The target is a polymerase beta nucleotidyltransferase domain-containing protein from Gammaproteobacteria: MTLTGLACYDFVSQLAALPFVEAIWLFGSRARGDHRERSDIDLAIECPSASEAQWQQVLAIVDEADTLLPIDCVRLDEESPQSPLYQAILRDRVPLYRRMTP

The starting antibody Fv, numbered sequentially along each chain: VH: QITLKESGPTLVKPTQTLTLTCTVSGFSSYLNGMHWIRQPPGKALEWLGVIRNKKFIYYNAAFMSRLTITKDNSKNQVVLTMNNMDPVDTATYYCARGEILHGAIAYWGQGTLVTVSS VL: DIQMTQSPSSLSASVGDRVTITCKASQDIDDDLAWYQQKPGKAPKLLIYDASNRETGVPDRFSGSGYGTDFTFTISSLQPEDIATYFCQQYDEYPWTFGQGTKLEIK

Co-folded model of the target and the binder:
């Protein structure tokens, strides 16, 4: 997955460079492999220690990403575990980045 | 839970510019797929436009020459500007958001009635 | 623009009746169709998306079907709280467009 469809975009590296970002997940049709050419890029971000200002850094990177596709961006650590969105993310997600530092 | 609230003037004179602000509150989320829709009294809903990313803004061609939609993620706000208002533009204006999983519009503000009269 | 035409424009039915509303698109929209309920003075409420899927929390008595240009919305057993205007909306292509609505009353 790290090389499929998204290898040409810098925004994943920019997000991963943020020290408070713990994980970046792809979800939705692109993660399932049933997407269309113009399908959204659906991202779920784990950043449980992020302040609002830090979350705004994530949103700025996503909003300014140099892509022809719309990007959806969900803060996974703030999504209710009971929500259909959270459950769909857990079912379908594919890792784009995980921070491995203790 | 996500909530949306429209704010701005409720009375506008003909030829003036309307500015409405939609404030999103609830759990933090990206301001993507934010729509403006209006409903003239007793009439069908009219879709005005949508903002996705900063690069993806779509306007209904019937209003396109008069519309601007912008967003500010830091304030959780989406702004509608509509120039050269006319009495036929009297309507309830809604901001709305698509559901991420399926894309249909699932979240609506309560709406604000804007009256255009001299 | 894709025109959405609903039938009937108004409807009167008794509690317990099966109610059917139709919506026709001026061109093929696959299943990119939603149904909304709107009560006076309130914002629309999404009931059905992708022609046939109920939105979370929507009672089982509401259903939808169709593909292409012809769509049907059904209330299997009408309840008093279902008094509202119902309308379809296509989201296949911009501009997104709405049906003119069907006003449902209880007789």
């Amino acid at each position: 997955m790290t090389l499929t469809g998204l290898a040409c975009y810098d925004f994943v590296s920019q997000l991963a460079a943020l020290p408070f970002v713990e994980a970046i997940w792809l979800f939705g049709s692109r993660a399932r492999g049933d997407h269309r050419e113009r399908s959204d890029i659906d991202l779920a971000i784990e950043c449980p220690s992020a302040s609002e200002a830090q979350w705004q850094q994530v949103l700025a990177i996503v909003d300014e990403a140099d892509t022809l596709l719309p990007i959806d961006c969900v803060r996974l650590d703030e999504e209710s575990p009971q929500s259909p969105l959270y459950q769909a993310i857990l079912r379908d997600r594919v890792p784009l980045y995980r921070r491995m530092t203790p | 839970q996500i909530t949306l609230k429209e704010s701005g003037p409720t009375l506008v004179k003909p030829t003036q510019t309307l500015t409405l602000t939609c404030t999103v509150s609830g759990f933090s989320s990206y301001l993507n797929g934010m729509h403006w829709i209006r409903q003239p009294p007793g009439k069908a809903l009219e879709w005005l436009g949508v903002i996705r990313n900063k690069k993806f803004i779509y306007y209904n061609a019937a209003f396109m020459s008069r519309l601007t939609i912008t967003k500010d993620n830091s304030k959780n706000q989406v702004v509608l500007t509509m120039n050269n208002m006319d009495p036929v533009d009297t309507a309830t204006y809604y901001c709305a958001r698509g559901e991420i999983l399926h894309g249909a519009i699932a979240y609506w503000g309560q709406g604000t009635l804007v009256t255009v009269s001299s | 623009d894709i025109q959405m035409t609903q039938s009937p424009s108004s409807l009167s039915a008794s509690v317990g009746d099966r109610v059917t509303i139709t919506c026709k698109a001026s061109q093929d929209i696959d299943d990119d169709l939603a149904w909304y309920q709107q009560k006076p003075g309130k914002a629309p409420k999404l009931l059905i998306y992708d022609a046939s899927n109920r939105e979370t929390g929507v009672p089982d008595r509401f259903s939808g079907s169709g593909y292409g240009t012809d769509f049907t919305f059904t209330i299997s057993s009408l309840q008093p709280e279902d008094i509202a205007t119902y309308f379809c909306q296509q989201y296949d292509e911009y501009p997104w467009t709405f049906g003119q609505g069907t006003k449902l009353e209880i007789k």

All structures and binding effects described here are predicted by computation, and none is measured in a laboratory.

## VH R52K

True or false: with VH R52K, predicted binding falls below that of the parent sequence, the best design so far? False; it is about the same, and the edit is not kept. Like arginine, lysine forms salt bridges with target D40 and D72 and rests against target P70, suggesting that either positive side chain suits this acidic patch. Nearby, VH K55 and F56 lose some contacts at no evident cost.

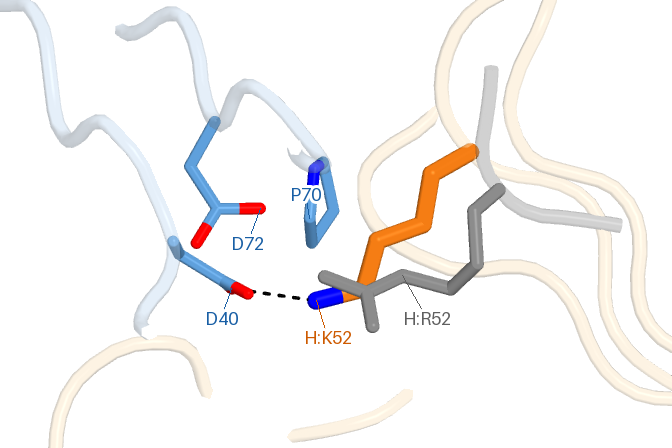
VH R52K beside target D40, P70 and D72, with the old side chain in gray, the new one in orange and target residues in blue. Dashes in these pictures mark polar contacts in a single prediction; a bond that most other predictions lack is treated as absent in the text.

## VH N32Y and R52D

Does pairing VH N32Y with R52D reduce binding? Yes, predicted binding drops sharply. In the parent sequence, VH N32 hydrogen-bonds to target D72 and the I71 backbone, while VH R52 pairs with target D40 and D72. The candidate cannot be placed reliably on the target, so its contacts are unknown. Repulsion between aspartates and crowding by tyrosine are both plausible causes.

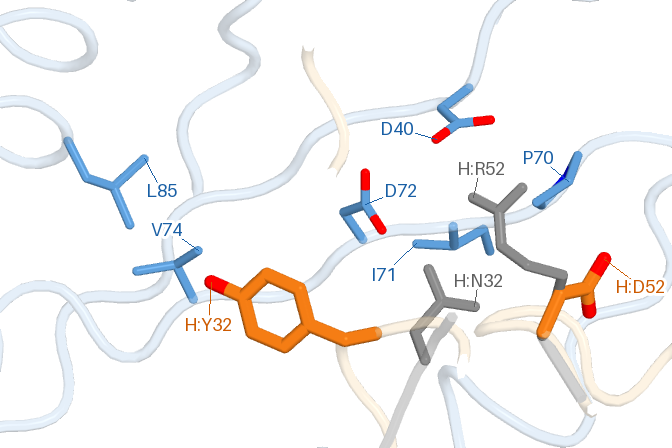
VH N32Y and R52D, laid onto the pose of the parent sequence, near target D40, P70, I71 and D72.

## VH K54I

What does VH K54I do to affinity for the target? Nothing meaningful; predicted affinity holds steady, and the parent sequence stays. Isoleucine lies against target D63 as lysine does, and VH S28 gains a hydrogen bond to target E79. The positive charge at VH 54 appears dispensable.

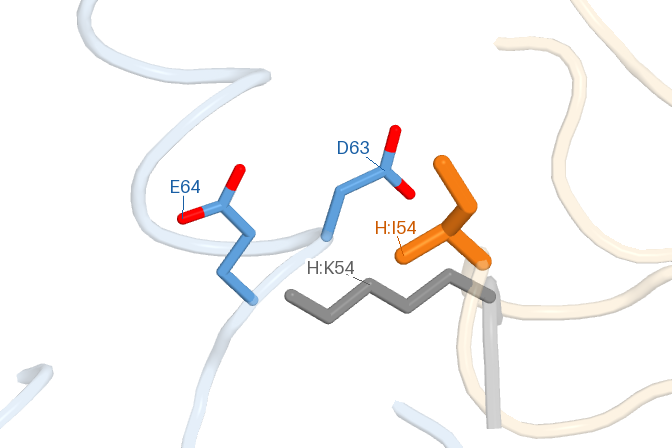
VH K54I beside target D63 and E64.

## VH L101V

Can I order VH L101V without worrying about losing binding? No, binding is predicted to drop. Leucine, in CDR-H3, touches target P84, L85 and A88 along a helix, whereas valine reaches only L85. Valine is also hydrophobic, but probably too short to cover this surface.

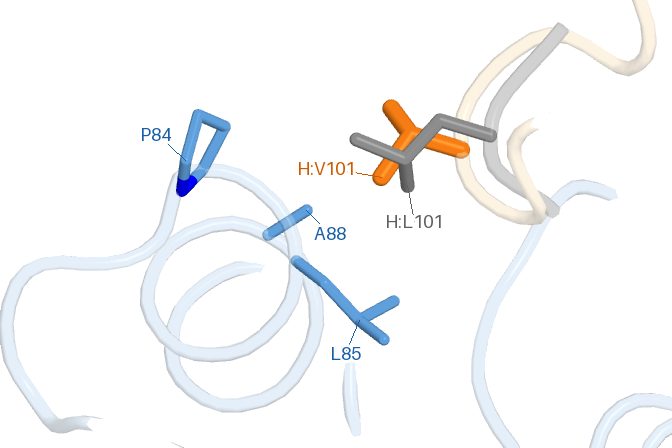
VH L101V beside target P84, L85 and A88.

## VH Y30F and N53V

True or false: with VH Y30F and N53V, the candidate no longer binds as well as the parent sequence? True, it is predicted to bind less well. Without its hydroxyl, VH 30 still touches target L59 and C73 but loses target V62 and D63, including the hydrogen bond to D63. Valine at VH 53 sits against target I71 without asparagine's hydrogen bond to that backbone, and VH N32 loses its bond there too. These polar losses may explain the drop, though neither edit is tested alone.

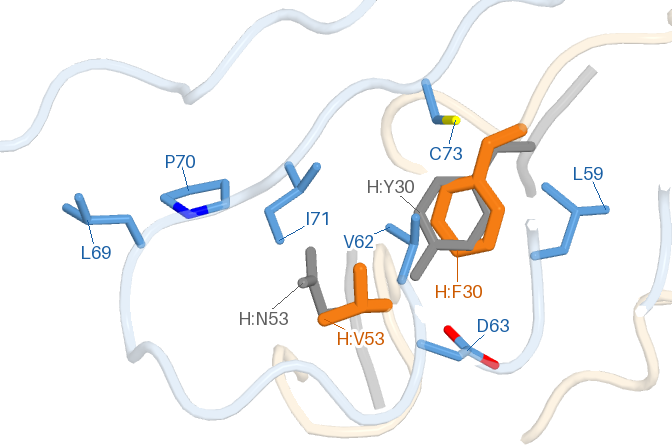
VH Y30F and N53V among target L59, V62, D63, I71 and C73.

## VH F27L

Does VH F27L reduce binding to the target? No, predicted binding holds, though the edit is not carried forward. The phenylalanine has no stable contact with the target, and leucine only grazes target E78, so the position seems peripheral. A new salt bridge between VH K54 and target E64 brings no clear benefit.

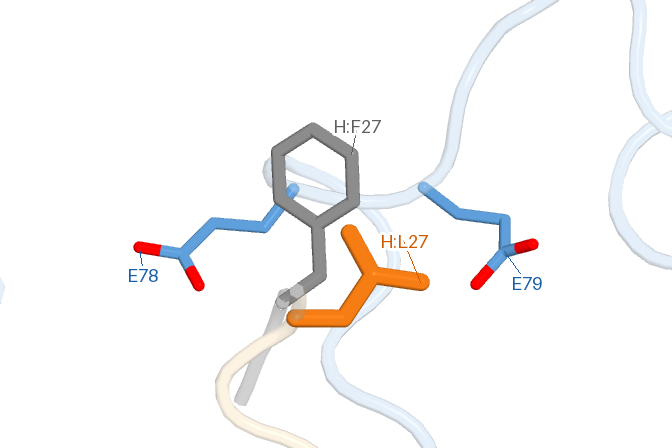
VH F27L near target E78 and E79.

## VH N53W

What does VH N53W do to the binder's affinity? It lowers the predicted affinity. Tryptophan spreads over target D63, A65, T67, L69, P70 and I71, but gives up asparagine's hydrogen bond to the I71 backbone. Touching more of the target apparently does not make up for losing a well-placed polar group.

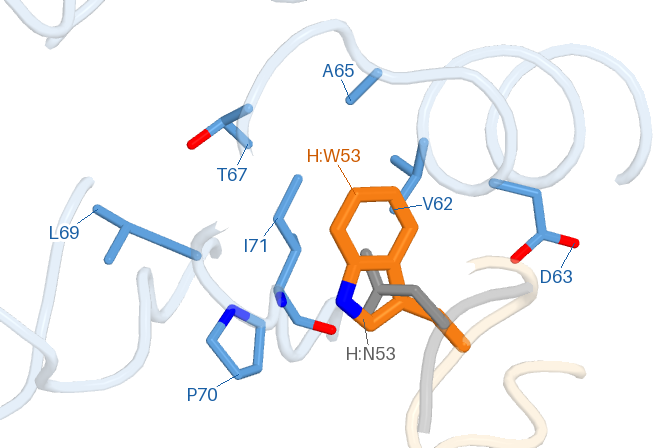
VH N53W among target D63, A65, T67, L69, P70 and I71.

## VH K55N

Can I order VH K55N and expect to keep binding? No, the prediction is weaker binding. Lysine forms a salt bridge with target D66 and a hydrogen bond to the target A65 backbone, while asparagine makes no lasting contact. VH K54 takes over the bond to A65, and VH Y30 loses target V62. The shorter, neutral side chain probably lacks the reach and charge for this acidic stretch.

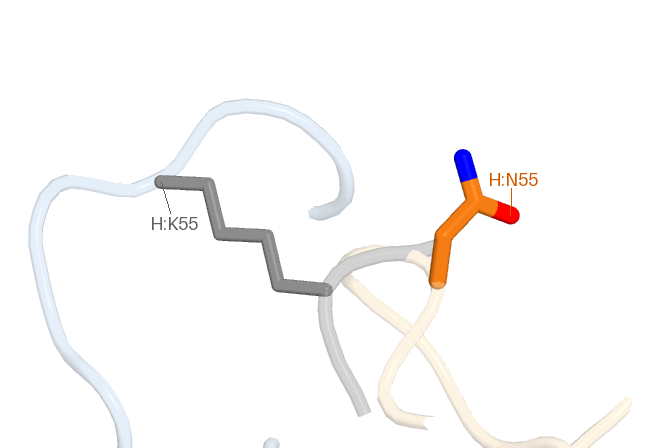
VH K55N, with the old binder laid onto the new pose and no target residue close enough to draw.

## VH I100M and L101Y

True or false: VH I100M with L101Y binds less well than the parent sequence? True, according to the prediction. Methionine keeps target L85 and adds D72, C73 and V74, but loses isoleucine's contact with target F27. Tyrosine keeps target P84 and L85 but loses A88. The original pair may fit the hydrophobic surface more closely, although the cost cannot be assigned to either edit.

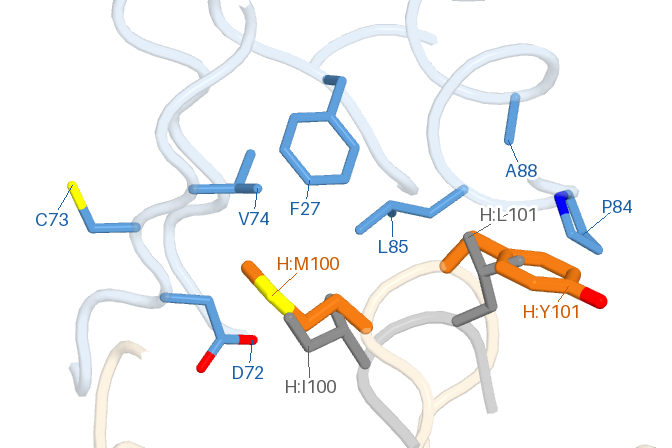
VH I100M and L101Y among target F27, D72, C73, V74, P84, L85 and A88.

## VH N32W and N53V

Do VH N32W and N53V together reduce binding? Yes, the predicted loss is large. The asparagines' hydrogen bonds to target D72 and the I71 backbone disappear; tryptophan instead leans on target L85, and valine hardly reaches target I71. The binder shifts, gaining a salt bridge from VL D92 to target R36 but losing the one from VH K71 to target D63. Together, the asparagines may help hold the binder in register with the target strand.

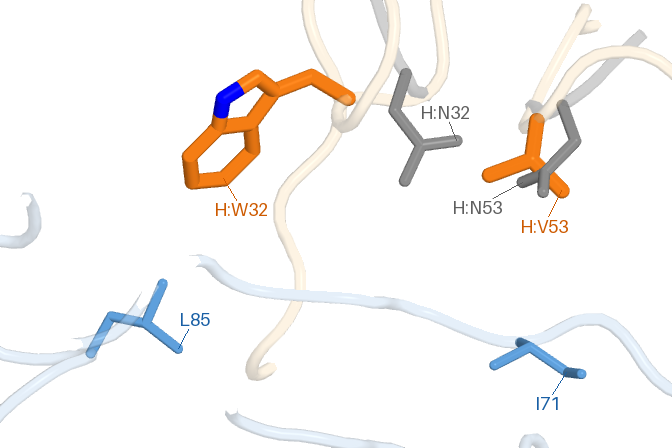
VH N32W and N53V near target I71 and L85, with the old binder laid onto the new pose.

## VH L101D

What does VH L101D do to affinity? Computed affinity falls. Leucine's packing against target P84, L85 and A88 dwindles to a glancing contact with A88. As with valine, a shorter side chain covers less of the helix, and a negative charge is probably a poor match for these nonpolar residues.

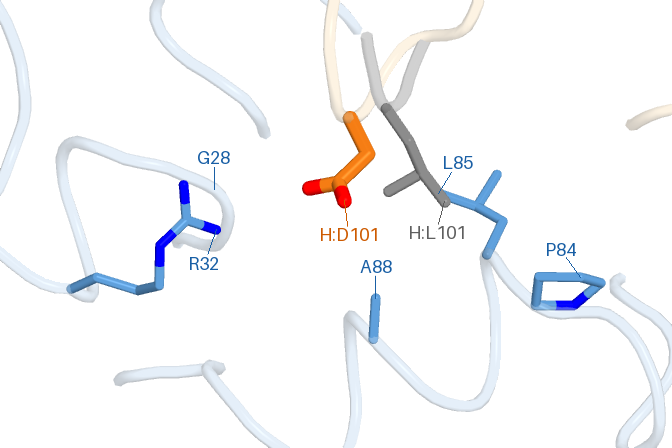
VH L101D with target G28, R32, P84, L85 and A88.

## VH S28L and N53F

Can I order VH S28L with N53F without risking binding? No, binding is expected to fall steeply. In the parent sequence, VH S28 only brushes target W55, R75 and E78, while VH N53 hydrogen-bonds to the target I71 backbone. No dependable pose emerges for the candidate, so new contacts cannot explain the result. An aromatic ring at VH 53 is suspect after N53W, but the leucine may contribute.

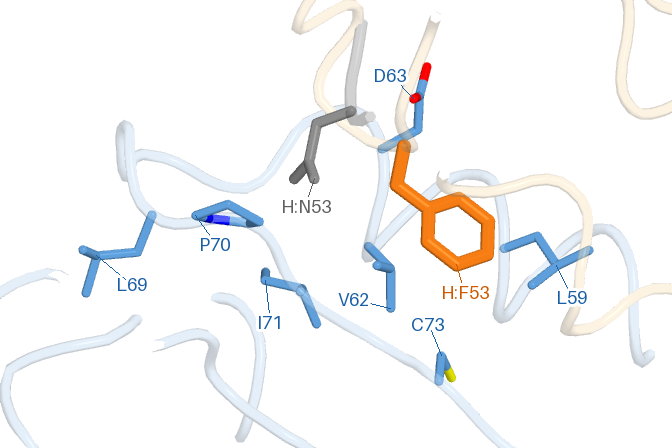
VH N53F, one edit of the pair, among target L59, V62, D63, L69, P70, I71 and C73.

## VH I100S

True or false: with VH I100S, binding no longer matches the parent sequence? True, modelled binding is weaker. Serine keeps isoleucine's contact with target L85 but loses target F27, and VH F56 comes away from target L68 and L69. A small polar side chain likely leaves the hydrophobic surface around target F27 poorly covered.

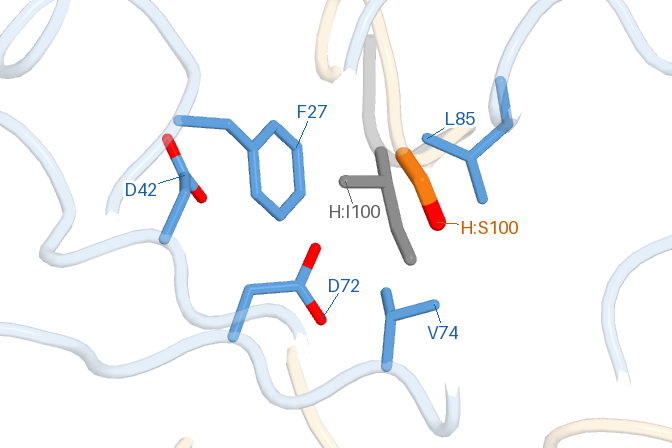
VH I100S with target F27, D42, D72, V74 and L85.

## VH G33R and K54N

Does combining VH G33R with K54N reduce binding? No, it increases predicted binding, and this candidate becomes the parent sequence. Where glycine makes no consistent contact, arginine forms salt bridges with target D40 and D72, joining VH R52 at that acidic patch. Asparagine at VH 54 rests against target D63 as lysine does.

The gain comes even though VH Y30 loses its hydrogen bond to target D63 and its contact with V62. The added salt bridges are a plausible cause, but no candidate separates the two edits.

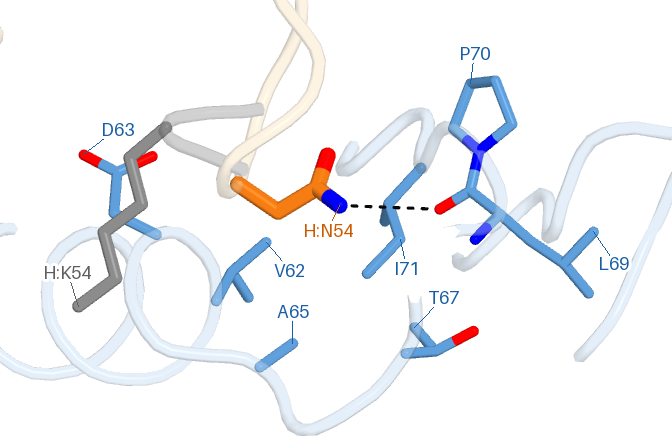
VH K54N, one edit of the pair, near target V62, D63, A65, T67, L69, P70 and I71, with the old binder laid onto the new pose.

## VH S28N

What does VH S28N do to the affinity of the new parent sequence? Predicted affinity stays about level, and the edit is left behind. Serine only skims target E78 and E79, whereas asparagine hydrogen-bonds to E79. VH K55 also trades its bond to the target A65 backbone for a salt bridge with target E64. A hydrogen bond at the rim may add little because water can satisfy the same groups.

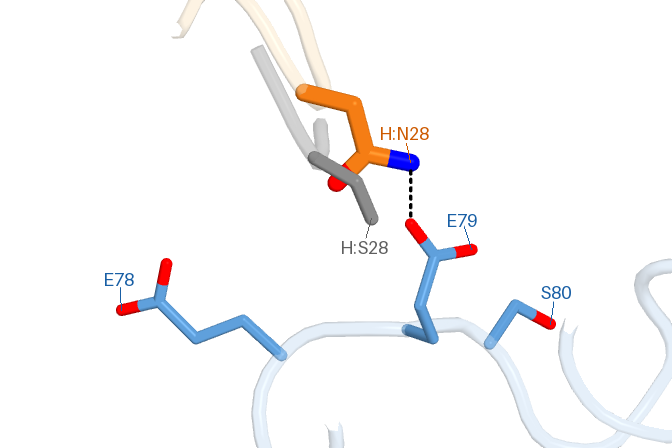
VH S28N beside target E78, E79 and S80.

## VH I100H

Can I order VH I100H without worrying about binding? No, it is predicted to weaken. Isoleucine in this parent sequence touches target F27, D72 and L85. Histidine keeps the latter two and adds a hydrogen bond to D72, but loses F27, as methionine and serine do. The salt bridges from VH R33 to target D40 and from VH R52 to target D72 also disappear. The new bond seems too little to offset these losses.

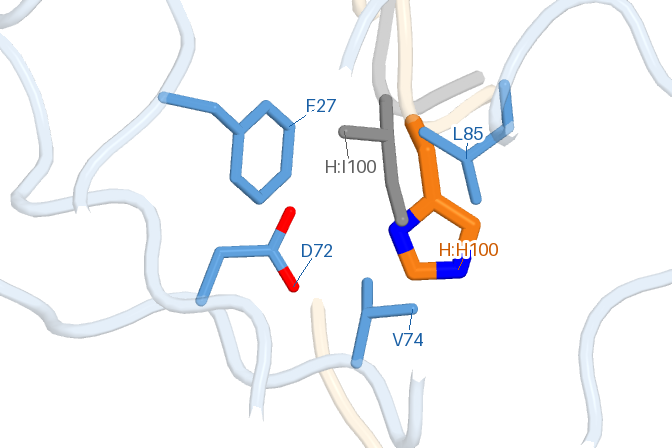
VH I100H with target F27, D72, V74 and L85.

## VH N53Q

True or false: with VH N53Q, the candidate binds less well than the parent sequence? False; it is predicted to bind better, and the edit is carried forward. In the current parent sequence, VH N53 merely rests against target I71, without its earlier hydrogen bond. Glutamine contacts target C73 and bonds to its backbone. Meanwhile VH N54 leaves target D63, meets V62 and P70, and bonds to the target I71 backbone. The extra methylene may let both amides engage the strand.

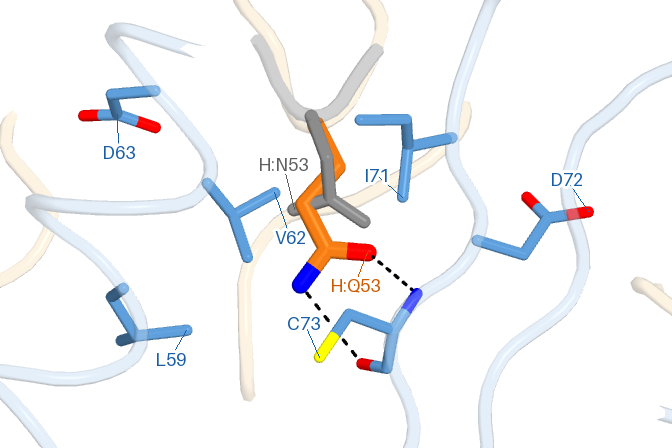
VH N53Q among target L59, V62, D63, I71, D72 and C73.

## VH F56I

Does VH F56I reduce binding to the target? No, predicted binding improves, and the edit joins the parent sequence. Both side chains lie against target L68, L69 and P70, so the contacts alone do not explain the gain. A branched aliphatic side chain may fit this hydrophobic loop better than a flat ring.

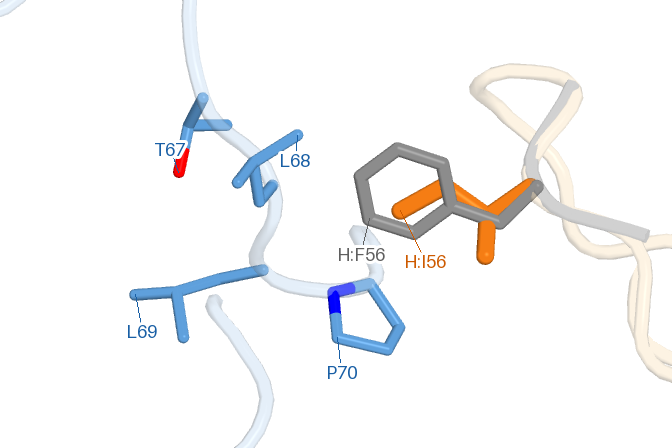
VH F56I beside target T67, L68, L69 and P70.

## What the target wants

The best design overall carries VH G33R, N53Q, K54N and F56I, with VL unchanged, and is predicted to bind far better than the starting design: VH: QITLKESGPTLVKPTQTLTLTCTVSGFSSYLNRMHWIRQPPGKALEWLGVIRQNKIIYYNAAFMSRLTITKDNSKNQVVLTMNNMDPVDTATYYCARGEILHGAIAYWGQGTLVTVSS VL: DIQMTQSPSSLSASVGDRVTITCKASQDIDDDLAWYQQKPGKAPKLLIYDASNRETGVPDRFSGSGYGTDFTFTISSLQPEDIATYFCQQYDEYPWTFGQGTKLEIK

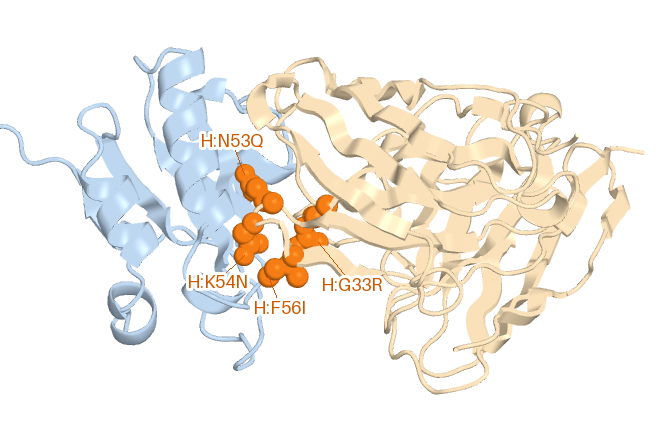
The whole final complex, with the target in pale blue, the binder in pale orange and the side chains that differ from the start as orange spheres.

VH carries the modelled interface, and the predictions favor positive side chains facing the target's acids. VH R33 and R52 pair with target D40 and D72, VH K55 with target E64, and framework VH K71 with target D63. Lysine serves about as well as arginine at VH 52 in the starting design.

Along the target strand, the predictions favor amides: VH N32 bonds to target D72, VH Q53 to the target C73 backbone, and VH N54 to the backbone of target I71 and nearby L69. On the hydrophobic patches they favor branched aliphatic side chains with enough reach: VH I56 on target L68, L69 and P70, VH I100 on target F27 and L85, and VH L101 on target P84, L85 and A88.

The predictions argue against tryptophan at VH 53, asparagine at VH 55, serine or histidine at VH 100, and short side chains at VH 101. Aromatics at VH 32, aspartate at VH 52, and valine or phenylalanine at VH 53 also look unfavorable, though that evidence comes only from paired edits. Avoid trading a well-placed hydrogen bond, salt bridge or hydrophobic contact simply to touch more of the target.